# Mutations in a minibinder against the UvrC GIY-YIG domain

The binder covers an exposed strand and neighbouring helix and loop surfaces on its target, the GIY-YIG domain of UvrABC system protein C from Salinispora tropica. All structures and binding outcomes here are computed, and none is measured.

Target sequence: ESPGVYRFRDGTGRVIYVGKARNLRNRLNSYFADPVNLHQRTRQMVFTAESVDWISVATEVEALQQEFTEIKQYDPRFNV

Starting 70-residue binder: QPGALSPAERRRARRRALEAWRRARASGRRPGIVLFEVESPDGRIAGLVMIDLPPEQAERAVDRFLRLLQ

Here is the predicted structure of the unmutated complex.
């Protein structure tokens, strides 16, 4: 189990989506290995992205707090 | 600083990340596999996947990624 926070970015480096996961590897694999199961908006986000960076954190609570902070900071267009 | 990469560790990680990016780009695959991960001394793991970025943008992405471990 590797809780953490990830950022999808477009080709200019702008953050277009921030997410958190209880298991980073599983969450990131779901975006890339099985796109047919993605909701259309999520699929559009993945096709727009040209990079993803992530970092693990110690706990799910930290991941939630960091996700919240980063959504406020970046105002990513694909976060609701 | 506990958990931060030393300057030498950062230079090595940067070189390895850009080499992994060059190798993956030459393969032509998309989406890429995880191109590069770095473990900090405090056990945190940061990672980066780059997809079809031009070289200048890849360097910027690597530098942003390494700042996660500062």
């Amino acid at each position: 189990e590797s809780p953490g926070v990830y950022r999808f970015r477009d080709g200019t480096g702008r953050v277009i989506y921030v997410g958190k996961a209880r298991n980073l590897r599983n969450r990131l694999n779901s975006y890339f290995a099985d796109p047919v199961n993605l909701h259309q908006r999520t699929r559009q986000m993945v096709f727009t992205a040209e990079s993803v960076d992530w970092i693990s954190v110690a706990t799910e609570v930290e991941a939630l707090q960091q996700e919240f902070t980063e959504i406020k900071q970046y105002d990513p267009r694909f976060n609701v | 600083q506990p958990g931060a990469l030393s300057p030498a560790e950062r230079r090595r990680a940067r070189r390895r990340a850009l080499e992994a990016w060059r190798r993956a780009r030459a393969s032509g695959r998309r989406p890429g596999i995880v191109l590069f991960e770095v473990e900090s001394p405090d056990g945190r793991i940061a990672g980066l996947v780059m997809i079809d970025l031009p070289p200048e943008q890849a360097e910027r992405a690597v530098d942003r990624f390494l700042r996660l471990l500062q």

Residues belong to the binder unless marked as the target's. Ile45, Gly47 and Val49 in the binder's second strand, and Ile51 in the following loop, form backbone hydrogen bonds with target Ser56, Trp54, Val52 and Glu50, respectively. Each trial mutates the incumbent, the best design so far.

1. L35E does essentially nothing to predicted binding. Leu35, in the first strand, has no stable target contact, whereas glutamate forms a salt bridge with target Arg25. Packing lost at Val49 and Leu68 may offset this gain. The starting design remains the incumbent.

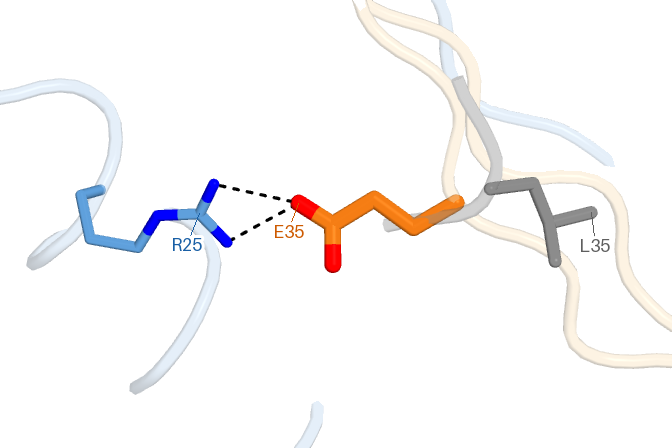
L35E beside target Arg25, with the old side chain gray, the new one orange and target residues blue. Here and below, any dashes link polar atoms that lie close in one sampled model; the text goes by what most predictions agree on, which may be fewer bonds.

2. R44S with I51F looks like a step backward in the prediction. Phenylalanine extends the packing of position 51 to target Ala49, Ser51 and Val52, but serine, in the second strand, gives up the arginine's contact with target Ile55. Their effects cannot be separated, and neither is kept.

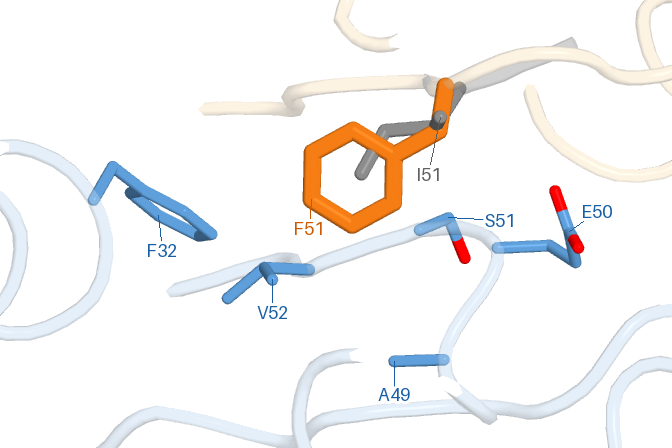
I51F with target Phe32, Ala49, Glu50, Ser51 and Val52.

3. I33N with L35E is computed to be a probably better binder. Glu35 again pairs with target Arg25 and also lies against target Trp54. Since L35E alone is neutral, I33N appears to make the difference, by itself or together with Glu35. The contacts do not show how, as neither residue at loop position 33 steadily touches the target. This variant becomes the incumbent.

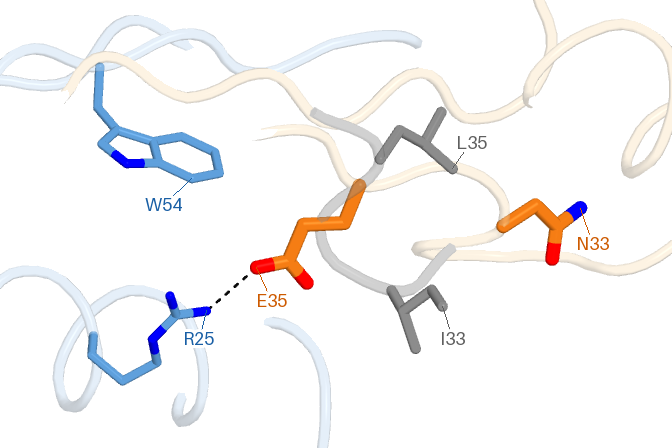
L35E and I33N with target Arg25 and Trp54.

4. In the G47R variant, predicted recognition of the target is poorer. Arginine keeps the backbone bond and adds packing against target Leu24 and Trp54, but brings positive charge near target Arg25, which loses its salt bridge to binder Glu37. Repulsion is a plausible cause, and Gly47 stays.

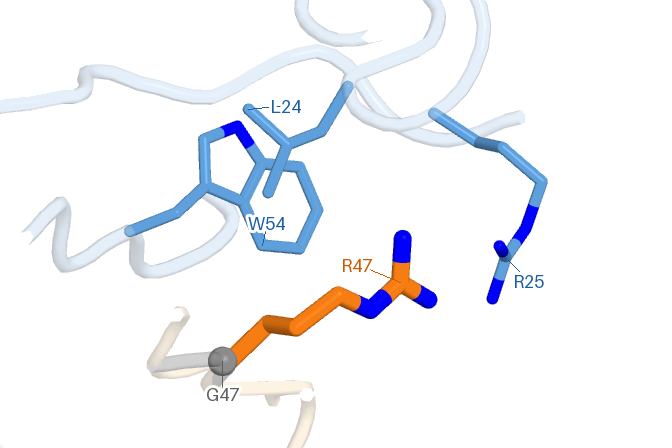
G47R with target Leu24, Arg25 and Trp54.

5. I51H and L69V, placed in the incumbent, shift modelled binding unfavorably. Histidine still holds target Glu50 but loses the isoleucine's hydrophobic contact with target Phe32. Position 69, in the second helix, only grazes target Ile55 before and after. Neither mutation is tested alone, and both are dropped.

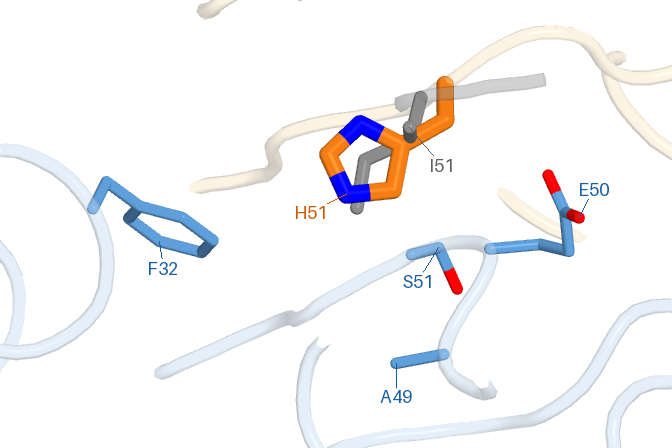
I51H with target Phe32, Ala49, Glu50 and Ser51.

6. The L69Y variant is expected to bind more weakly than the incumbent. The larger ring brushes target Arg7, Trp54 and Ile55 without settling against them, while binder Glu37 loses its salt bridge. Tyrosine seems to gain little in this pose, and it is not adopted.

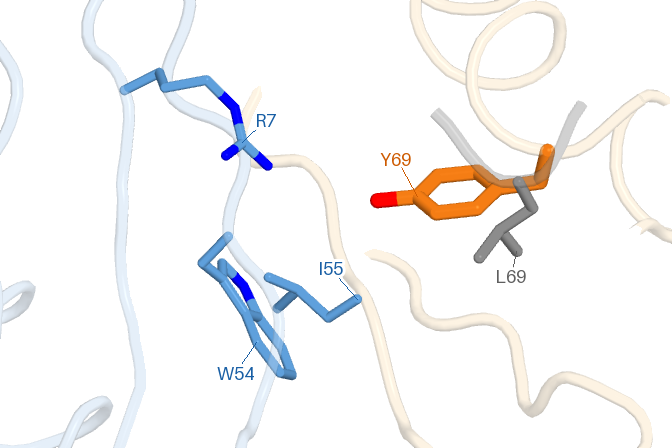
L69Y with target Arg7, Trp54 and Ile55, the old binder superposed on the new pose.

7. V49L makes essentially no difference to computed binding. Leucine preserves the backbone bond to target Val52 and the packing against target Trp54, and reaches target Phe32 as well. This aromatic patch apparently accepts either aliphatic side chain. Val49 stays.

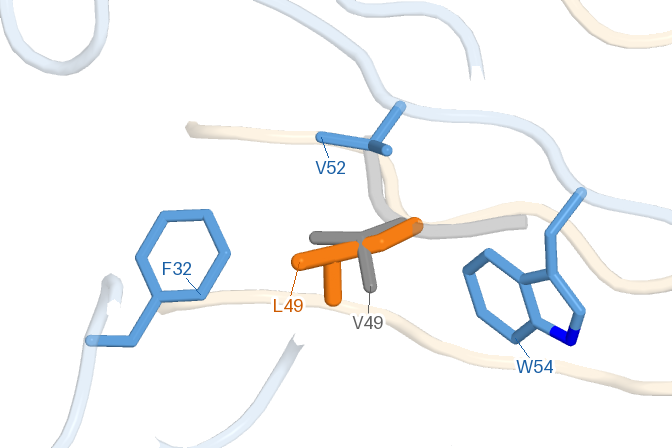
V49L with target Phe32, Val52 and Trp54.

8. V49L with L68E looks like an even trade in the prediction. Leu49 again reaches target Phe32. In the second helix, Glu68 exchanges packing against target Asp53 and Ile55 for a salt bridge with target Arg9, while sitting near the negative charge of target Asp53. Gains and costs may cancel, and the incumbent stands.

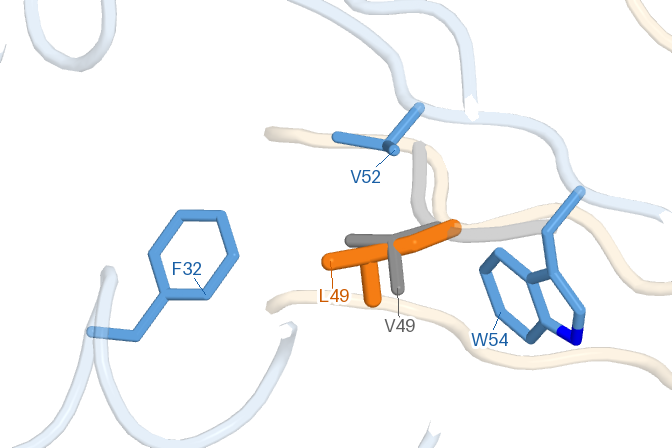
V49L in the double mutant, with target Phe32, Val52 and Trp54.

9. R22P probably gives a worse binder, according to the prediction. Neither residue makes a lasting target contact from this site in the first helix. Proline lacks the amide hydrogen that helical bonding requires, so it may disturb the binder's own fold. Arg22 stays.

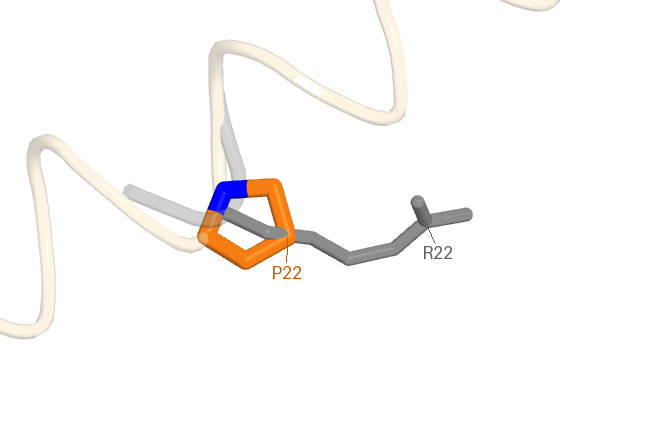
R22P, with no target residue near enough to draw.

10. With I45Y and Q57T, modelled recognition of the target is far poorer. Tyr45 keeps the bonds to target Ser56 and adds packing against target Trp54. In the second helix, Gln57 skims target Gly11 and Thr12, and threonine only the former. Elsewhere, the Glu37 salt bridge and some Leu68 packing disappear, but these changes do not readily explain so large a loss. Both mutations are dropped.

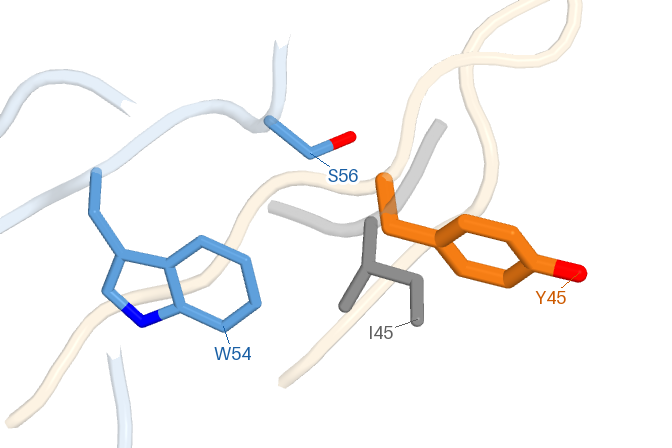
I45Y with target Trp54 and Ser56.

11. L68E alone shifts predicted binding unfavorably. As in trial 8, glutamate pairs with target Arg9 but sacrifices the leucine's packing and approaches acidic target Asp53. The exchange appears costly, and the earlier neutral result suggests that Leu49 can compensate. Leu68 stays.

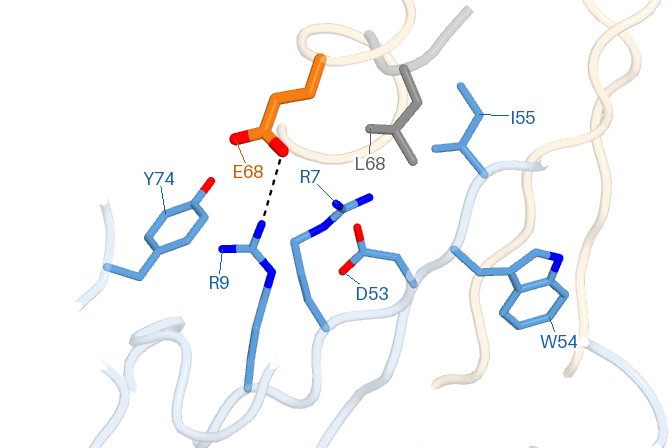
L68E with target Arg7, Arg9, Asp53, Trp54, Ile55 and Tyr74.

12. G47M with L53R is expected to bind more weakly than the incumbent. Methionine adds contact with target Leu24 and Arg25. At loop position 53, arginine retains packing against target Glu50 and adds a salt bridge and a hydrogen bond. These apparent gains leave the decline unexplained, and neither mutation is kept.

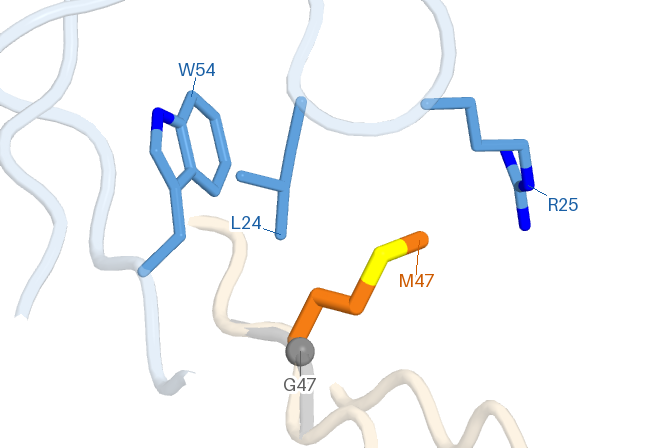
G47M with target Leu24, Arg25 and Trp54.

13. D52R slightly improves predicted binding. Asp52, in the loop, places a negative charge near target Glu50. Arginine instead rests against that residue and hydrogen-bonds to the backbone of target Phe47 and Ala49. Relief of repulsion and the new bonds may both help. D52R joins the incumbent.

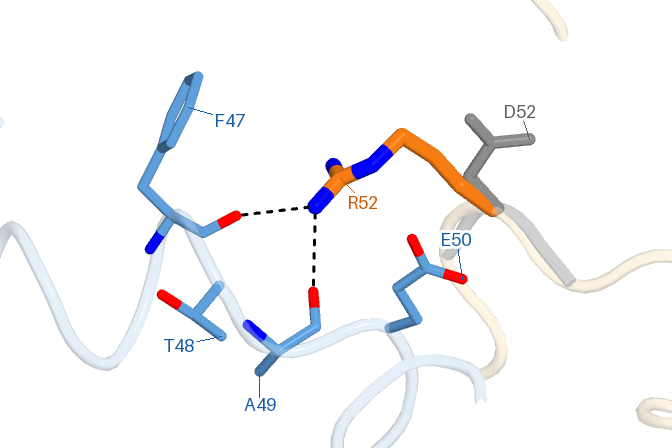
D52R with target Phe47, Thr48, Ala49 and Glu50.

14. V49L with L69Y looks like a large step backward in the prediction. Leu49 adds packing against target Phe32 and Val52. Tyr69 hydrogen-bonds to target Arg7 and Asp53 and lies against target Ile55, which binder Leu68 releases. The contacts do not account for the size of the drop, and the incumbent stands.

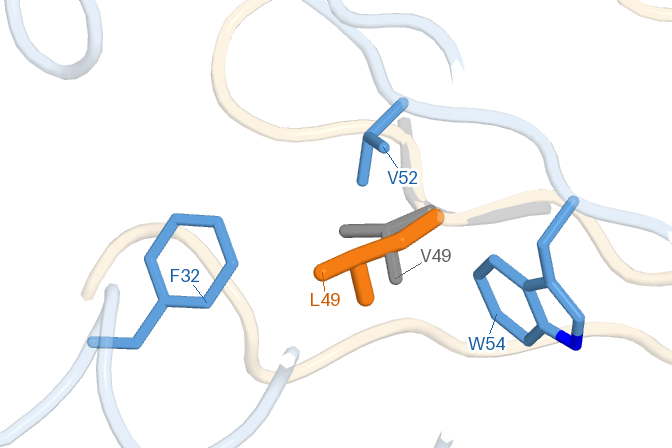
V49L with target Phe32, Val52 and Trp54.

15. G47L with I51N is modelled as a probably neutral change. Leu47 gains contact with target Leu24 and Arg25, while Asn51 trades packing against target Phe32 and Ala49 for another hydrogen bond to target Glu50. Both retain their backbone pairing, and their effects may balance. Neither is carried forward.

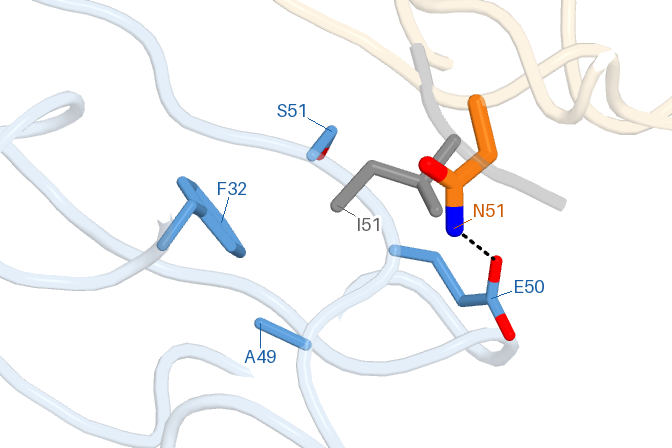
I51N with target Phe32, Ala49, Glu50 and Ser51.

16. With S40L and L69Y, predicted recognition of the target is better. Ser40, in the first strand, has no stable target contact, whereas leucine lightly touches target Ile55. Tyr69 takes over from Leu68 against that same residue and hydrogen-bonds to target Arg7. Because the other Tyr69 variants fare poorly, Leu40 may help seat the ring, although it is never tested alone. Both mutations are kept.

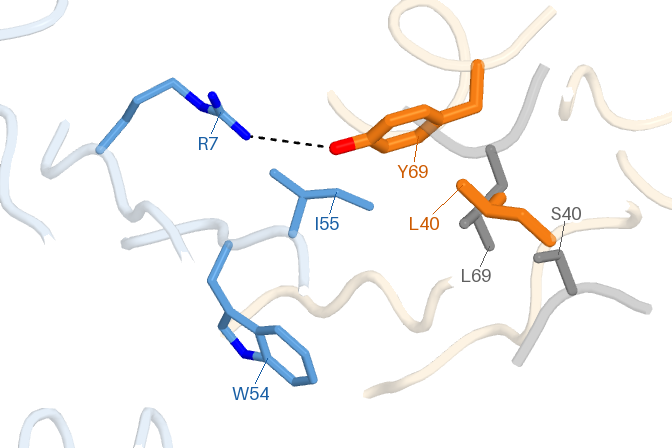
L69Y and S40L with target Arg7, Trp54 and Ile55.

The best design overall carries I33N, L35E, S40L, D52R and L69Y. Its predicted binding is far better than that of the start, and its interface is modelled with confidence.

Final sequence: QPGALSPAERRRARRRALEAWRRARASGRRPGNVEFEVELPDGRIAGLVMIRLPPEQAERAVDRFLRLYQ

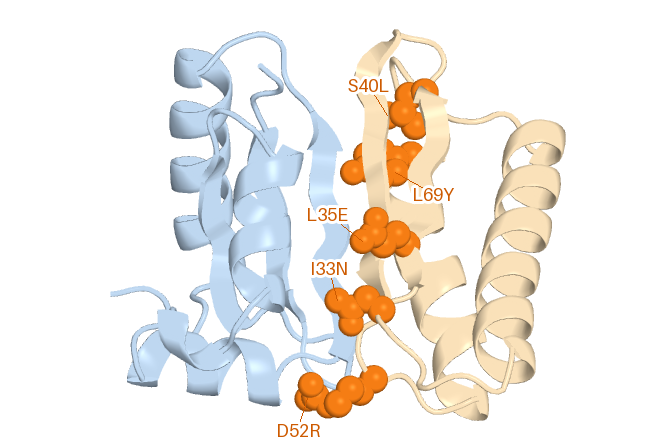
The final complex, with the target pale blue, the binder pale orange and side chains that differ from the start as orange spheres.

The predictions favor a binder that pairs its backbone with target Glu50 to Ser56 through positions 45, 47, 49 and 51. Aliphatic side chains suit 45, 49 and 51, near target Trp54, Val52 and Phe32, and glycine suffices at 47. Around this strand, Glu37 meets target Trp54, Arg44 target Ile55, Leu53 target Glu50, and Phe65 target Asp53. The predictions also favor Asn33 with Glu35, tyrosine at 69 when accompanied by Leu40, and, slightly, arginine over aspartate at 52. They disfavor positive charge at 47 beside target Arg25, an uncompensated glutamate at 68 beside target Asp53, and proline at 22 in the first helix. Aromatic residues at 45 or 51 merit caution, though they are tested only alongside other mutations.